The binder covers a patch of its target that is rich in arginine, with a few greasy and aromatic side chains beside it. The patch runs over helices, loops and the edge of a strand. The target is an HTH hxlR-type domain-containing protein from Pyramidobacter; domains of this family are typically DNA-binding parts of transcription regulators.

Target sequence: MIPEDFAEKITFNRTWDLLSHRWKFYVVYLLGERPLRFGELRRLCAAVSRVTLTGYLRQLEQEGFISCHKLSEPALFAEYALTDLGRSALPLVRQLIAWGDEAD

The binder is an 85-residue minibinder.

Starting binder sequence: MSEELKRQVIELQDDLDDYFHDDRIPEEEKEKFVEIILERYLNLPAELVEAALAIYEKRAEEFGEIDPFLDFIIKALKRLLKEKQ

Modelled complex:
């Protein structure tokens, strides 16, 4: 039976998009500890290219999981933080990590 | 490398990457960032600049074809070392 309220499936699709992209998942995990500047994220995600990282950050922002604050000095710097939606995903992210540790 | 130097390299690396946080930055703004980096970091010890340069040159081996900002960062670091001669 396909639900008549397709909007619920749109919400489910955002969860799936987060979980199916390991670097988007990891960015959310890192930002759970504190807001991070772009340079900090770049260093912590060193295995991915700058273009790929900026793409994931843009997608996470568009999907509503993170926000970007441009620092006024210098004006071009960017700091990222979880939104309320992004923070609501942290228990799932942390449970997945805890489950993975037990499976090892 | 000393633990203090390692910490300083991490801080410089994070700062340098911050200037290039958006892959859509126009060419003229990239050159502006090179000049800002030169002015801001002129007084850093050469040892620190050399350590950072080595990191970015290694990144360029892996990502140089797909990260257009590495050339600008490397250019700025090389010019900083030249100014210390």

Every structure and every outcome below is a model's prediction; nothing here was measured in an experiment.

In the starting model, helix 1 of the binder does most of the work. Its acids D14, D15, D17 and D18 form salt bridges with target R43, R37, R50 and R37 in turn, while Y19 rests against target F77. In the loop after it, D22 and D23 pair with target R58. Further along, F63 and I66 touch the target's V48–S49 loop, and D67 pairs with target R50. Each variant is built on the current lead, which at first is this starting design, and replaces it only if predicted to bind better.

## Variant 1: I10R, E62K, A76V

Q: Does combining I10R, E62K and A76V improve binding to the target?

A: No, the prediction is that it makes binding far worse than in the current lead, which stays. In the lead, I10 on helix 1 lies against target R43, while E62 (helix 3) and A76 (helix 4) have no lasting contact with the target. With all three changed, the model cannot settle on a way for the pair to dock. R10 would bring positive charge towards an arginine, a possible cost, but the three mutations are not separated here.

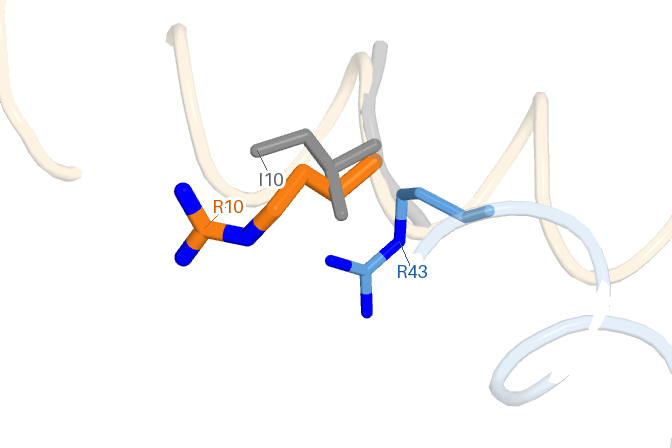
Close-up of I10R, with the old side chain in gray, the new one in orange and target R43 in blue. Dashes in these pictures mark polar contacts in a single prediction; the text counts only contacts that most of the models share.

## Variant 2: I10R

Q: Would I10R make the binder better?

A: Probably not; binding is predicted to look unchanged, so the current lead stays. R10 still lies against target R43, now with two positive charges near each other. Around it, Q13 comes to touch R43 and F63 touches target A47. A long arginine can probably lie along R43 while its charged end points towards water, which would keep the cost of repulsion small.

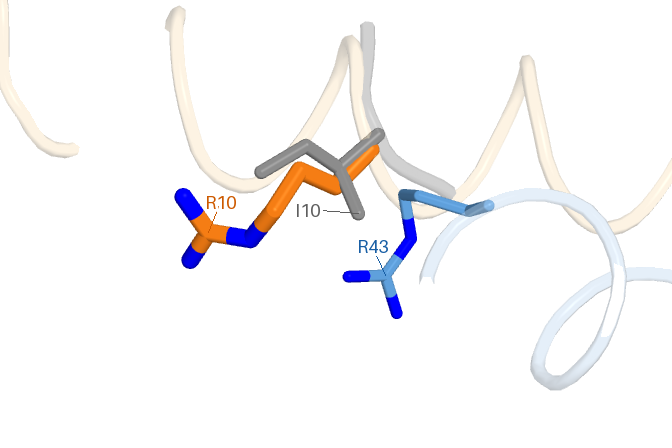
Close-up of I10R beside target R43.

## Variant 3: H21Q

Q: Tell me whether H21Q affects how the binder binds the target.

A: It seems to: binding is predicted to improve, and H21Q is carried forward in a new current lead. H21 sits near the end of helix 1, touching target F38 and A78, with its side chain hydrogen-bonded to the backbone of L76. Q21 keeps the F38 contact and the L76 bond and adds a bond to the backbone of A78. Glutamine's amide can both give and accept hydrogen bonds, which plausibly suits this exposed backbone.

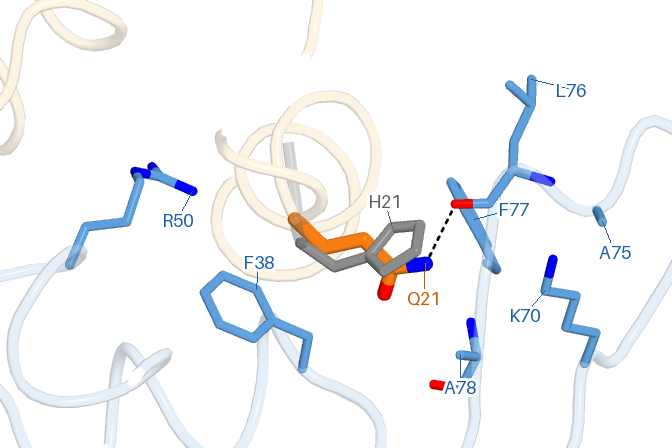
Close-up of H21Q among target residues F38, R50, K70, A75, L76, F77 and A78.

## Variant 4: I10R, L42P, A60L

Q: Evaluate the effect of I10R, L42P and A60L together on the affinity of the binder for the target.

A: Predicted affinity decreases by a large margin, and the current lead stays. The contacts don't show why. R10 still lies along target R43, as I10 did, and D14 touches R43 as well. L42, in a loop, and A60, on helix 3, have no lasting contact with the target before or after. The harm may lie within the binder's own fold, since proline restricts the backbone, but L42P and A60L are not told apart.

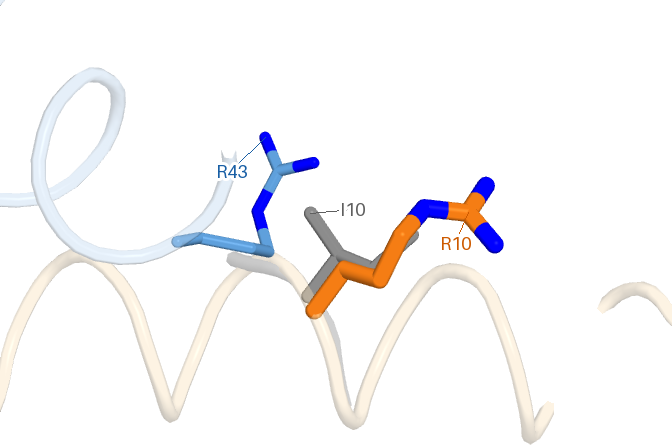
Close-up of I10R beside target R43, from the variant that also carries L42P and A60L.

## Variant 5: I10D, D18Q, F20Y

Q: True or false: I10D, D18Q and F20Y together make the binder a weaker binder of the target.

A: True, it is predicted to become much weaker, and the current lead stays. All three positions are on helix 1. In the lead, I10 touches target R43. D18 forms a salt bridge with target R37 and its side chain bonds to the backbone of F38 and G39. F20 bonds to R50 through its own backbone. The variant has no docked arrangement the model trusts. Glutamine is uncharged, so losing the D18–R37 salt bridge is a likely part of the cost, though the blame can't be divided.

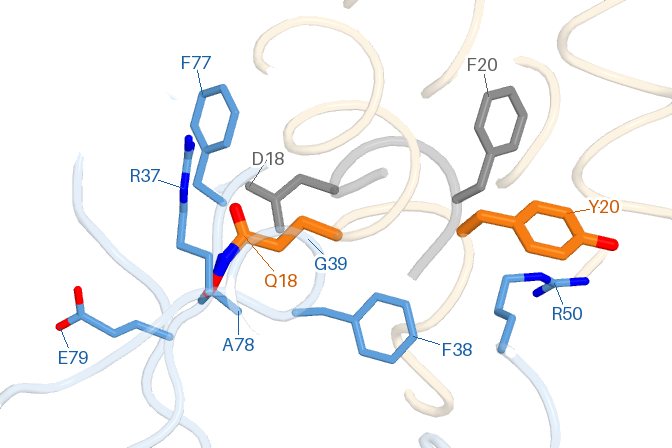
Close-up of D18Q and F20Y among target residues R37, F38, G39, R50, F77, A78 and E79.

## Variant 6: D14S, R59Y, D67T

Q: What would you expect if D14S, R59Y and D67T were applied to the binder and then tested against the target?

A: Expect much weaker binding, on the model's prediction; the current lead stays. D14, on helix 1, pairs with target R43, and D67, in a late loop, pairs with target R50. R59, on helix 3, sits near R42 and R50, positive facing positive. After the changes the predicted complex loses its definition. Serine and threonine carry no charge to answer the two arginines, which probably matters, but no single mutation is isolated.

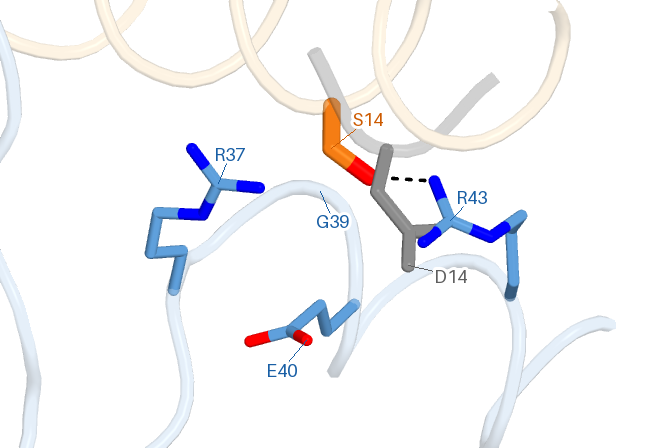
Close-up of D14S among target residues R37, G39, E40 and R43.

## Variant 7: D15Y, D18W, Y19V

Q: Does the set D15Y, D18W and Y19V improve binding to the target?

A: No, it is predicted to make binding far worse, and the current lead stays. These neighbours on helix 1 face target R37 and F77: D15 and D18 both form salt bridges with R37, and Y19 lies against L76 and F77. In the variant no reliable docking remains. Both acids opposite R37 become bulky, uncharged aromatics, a plausible reason for the loss, though Y19V may contribute too.

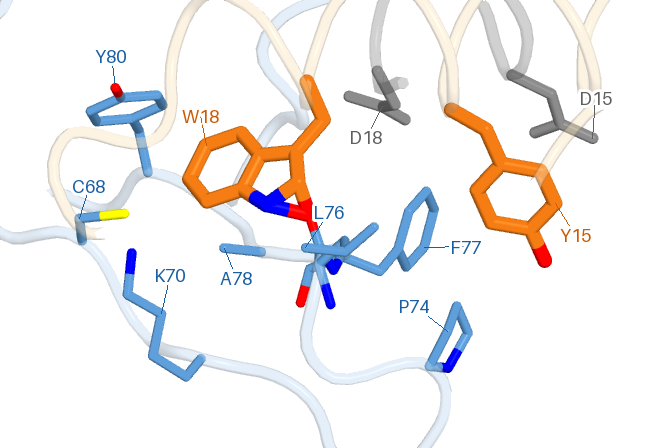
Close-up of D18W and D15Y among target residues C68, K70, P74, L76, F77, A78 and Y80.

## Variant 8: D15N

Q: Would D15N make the binder better?

A: Probably not; predicted binding looks unchanged, and the current lead stays. D15 has a salt bridge with target R37 and touches F77. N15 swaps the salt bridge for a hydrogen bond to R37. Nearby, Q21 gains contact with F77 and A78, while Y19 and F33 let go of L76. Asparagine is about the same size as aspartate and still polar, and D18 still pairs with R37, which may be why little is lost.

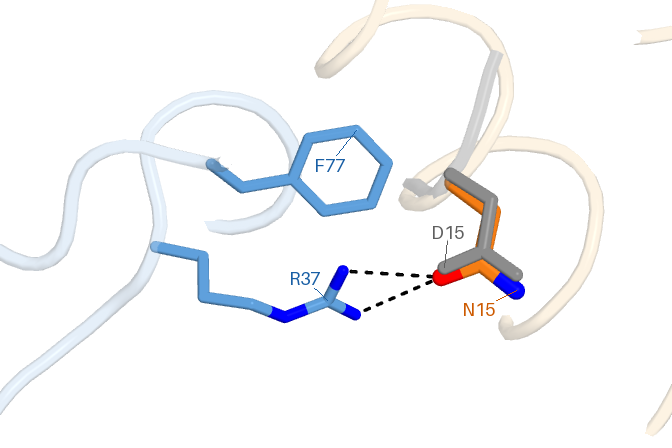
Close-up of D15N beside target residues R37 and F77.

## Variant 9: D15N, D23V, F69N

Q: Tell me whether D15N, D23V and F69N together affect how the binder binds the target.

A: They seem to: binding is predicted to improve, and all three are carried forward in a new current lead. N15 again hydrogen-bonds to target R37. In the loop after helix 1, D23 gives up its salt bridge with R58, and V23 instead touches R50 and V51. On helix 4, N69 lies against R50 as F69 did. Q21 also gains a hydrogen bond to Y80. Since D15N alone looked neutral, the gain probably depends on D23V, F69N or both, and valine meeting V51 is a sensible greasy match.

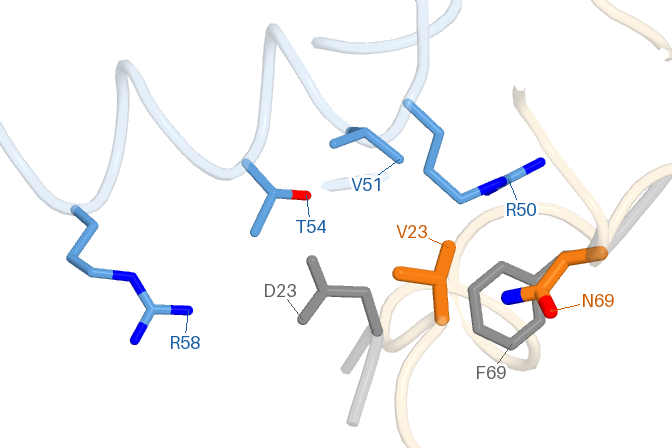
Close-up of D23V and F69N among target residues R50, V51, T54 and R58.

## Variant 10: I10R, L42P, K84M

Q: Evaluate the effect of I10R, L42P and K84M together on the affinity of the binder for the target.

A: Predicted affinity decreases sharply, and the current lead stays. Only I10 touches the target beforehand, at R43; L42 and K84, the latter on helix 4, do not. Afterwards the model has no dependable pose to read. L42P also appeared in variant 4, which did just as badly, so a proline strained into this loop is a reasonable suspect. It has never been tried alone.

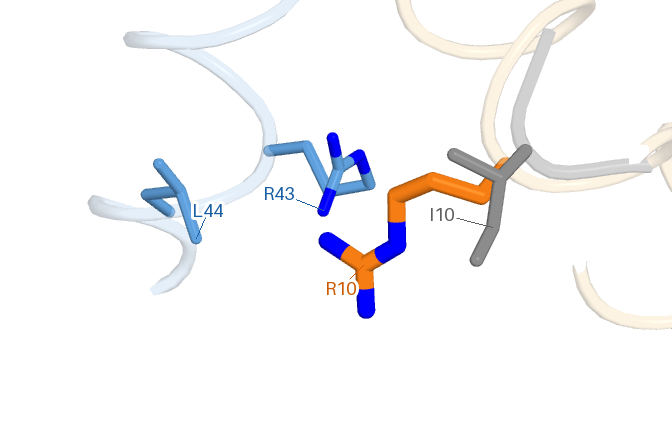
Close-up of I10R near target residues R43 and L44, with the variant laid onto the earlier design's pose.

## Variant 11: F20M

Q: True or false: F20M makes the binder a weaker binder of the target.

A: True, it is predicted to become much weaker, and the current lead stays. F20's backbone bonds to target R50, and M20's backbone does the same, with added side-chain contact. The change shows up around it: D17 loses both its salt bridge and its backbone bond to R50, and Q13 leaves R43. New backbone bonds appear from Q21 to T54 and from D22 and V23 to R50. Losing the D17–R50 charge pair may outweigh those gains.

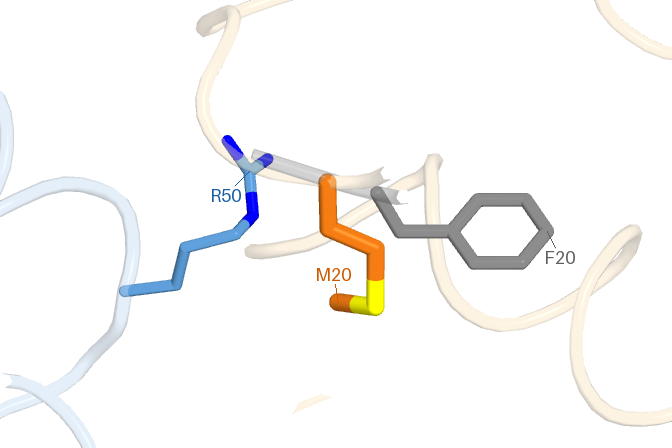
Close-up of F20M beside target R50.

## Variant 12: I10E

Q: What would you expect if I10E were applied to the binder and then tested against the target?

A: Expect roughly unchanged binding, by the model's estimate; the current lead stays. E10 still touches target R43 and adds a salt bridge with it, an opposite-charge match that looks good on paper. D14 already pairs with the same arginine, so the extra acid may add little.

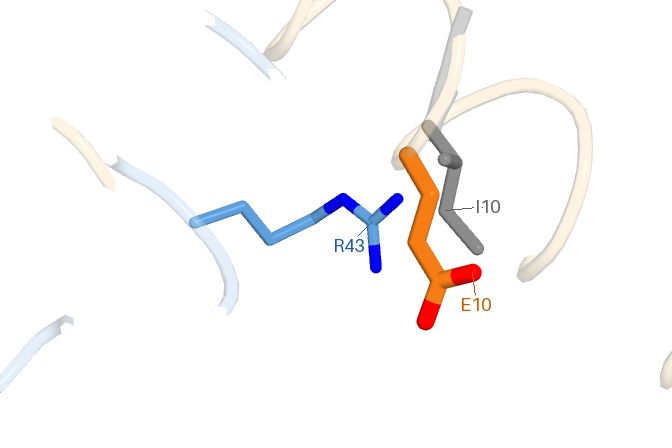
Close-up of I10E beside target R43.

## Variant 13: D14L, D18H, Y19I

Q: Does the set D14L, D18H and Y19I improve binding to the target?

A: No, the model predicts far worse binding, and the current lead stays. D14 pairs with target R43 and touches G39 and E40, D18 pairs with R37, and Y19 rests on F77. With the three replaced, the predicted docking falls apart. Neither leucine nor a neutral histidine can replace an acid's charge opposite arginine, a likely factor, but the separate shares are unknown.

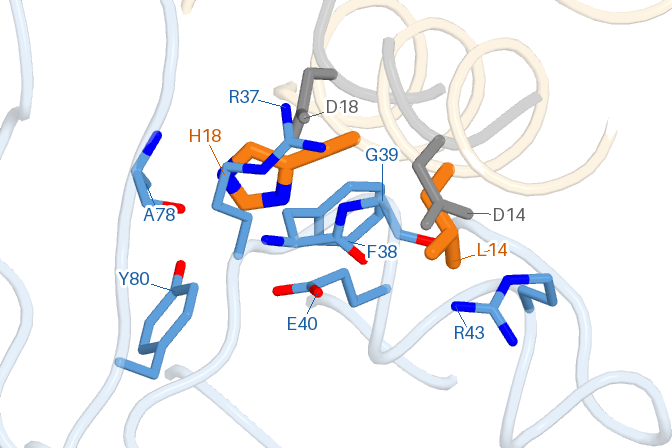
Close-up of D18H and D14L near target residues R37, F38, G39, E40, R43, A78 and Y80, with the variant laid onto the earlier design's pose.

## Variant 14: D14E

Q: Would D14E make the binder better?

A: Probably not; predicted binding looks unchanged, and the current lead stays. E14 keeps the salt bridge with target R43, the contacts with G39 and E40, and the slight awkwardness of sitting near E40's like charge. It also reaches R37. Keeping the negative charge probably explains why nothing is lost; R37 already has D18 as a partner.

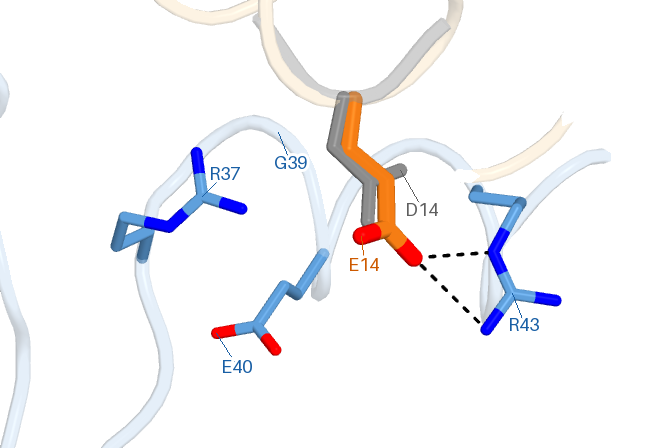
Close-up of D14E among target residues R37, G39, E40 and R43.

## Variant 15: I10R, F33I, Y56F

Q: Tell me whether I10R, F33I and Y56F together affect how the binder binds the target.

A: They seem to: binding is predicted to improve, and all three are carried forward in a new current lead. R10 lies along target R43 despite the shared charge. F33 (helix 2) and Y56 (helix 3) have no lasting contact with the target, and neither do their replacements. Elsewhere N15 touches F77 and R59 touches R42. These small changes don't clearly explain the gain. I10R alone was neutral in an earlier background, so F33I or Y56F may help from inside the binder, but that is untested.

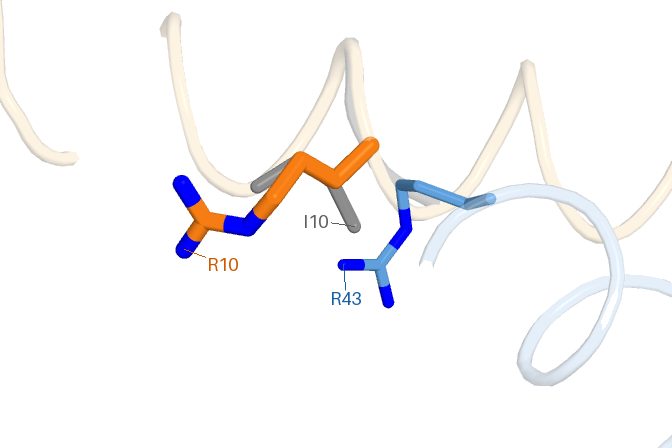
Close-up of I10R beside target R43, from the variant that also carries F33I and Y56F.

## Variant 16: D18Y

Q: Evaluate the effect of D18Y on the affinity of the binder for the target.

A: Predicted affinity decreases greatly, and the current lead stays. D18 pairs with target R37, touches F77 and bonds through its side chain to the backbone of F38 and G39. With Y18 the model finds no convincing pose. This mutation stands alone, so the loss belongs to it: tyrosine is larger and has no negative charge for R37, the probable reason.

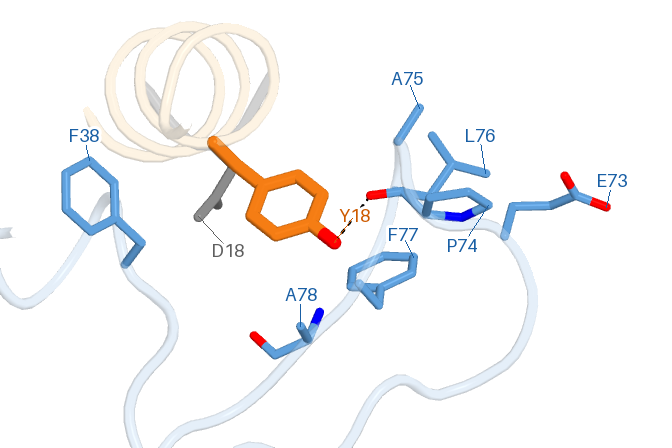
Close-up of D18Y among target residues F38, E73, P74, A75, L76, F77 and A78.

## The final design

The best design overall is the lead from variant 15. It carries I10R, D15N, H21Q, D23V, F33I, Y56F and F69N, and is predicted to bind far better than the starting design, in a pose the model holds with confidence.

Final binder sequence: MSEELKRQVRELQDNLDDYFQDVRIPEEEKEKIVEIILERYLNLPAELVEAALAIFEKRAEEFGEIDPNLDFIIKALKRLLKEKQ

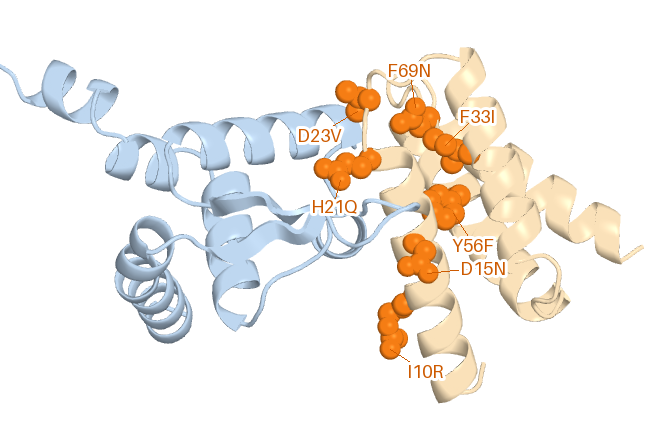
The whole final complex, with the target in pale blue, the binder in pale orange and the side chains that differ from the start as orange spheres.

## What this target wants from a binder

The predictions favor a first helix that meets the target's arginines with well-placed acids. Position 18 is the clearest case: aspartate serves R37 and the nearby backbone, tyrosine alone is predicted to ruin binding, and glutamine, tryptophan and histidine appear only in failing groups. Position 14 wants an acid for R43, and glutamate does as well as aspartate. D17 and D67, both paired with R50, look worth keeping, though D17 was never changed and D67 only within a group.

Not every contact needs a charge. Position 15 accepts asparagine, position 21 prefers glutamine to histidine, and position 10 tolerates isoleucine, arginine or glutamate beside R43. Phenylalanine at 20 is favored over methionine. An aromatic at 19 looks sensible against F77, but valine and isoleucine were tried there only in company. V23 and N69 arrived together in a better design, so their separate worth is open. F63 and I66, which meet the V48–S49 loop, were never tested.

What to avoid, on these predictions, is trading the acids at 14 and 18 for neutral or bulky side chains. Proline at 42 also deserves caution: it touches nothing on the target, yet both groups containing it fail.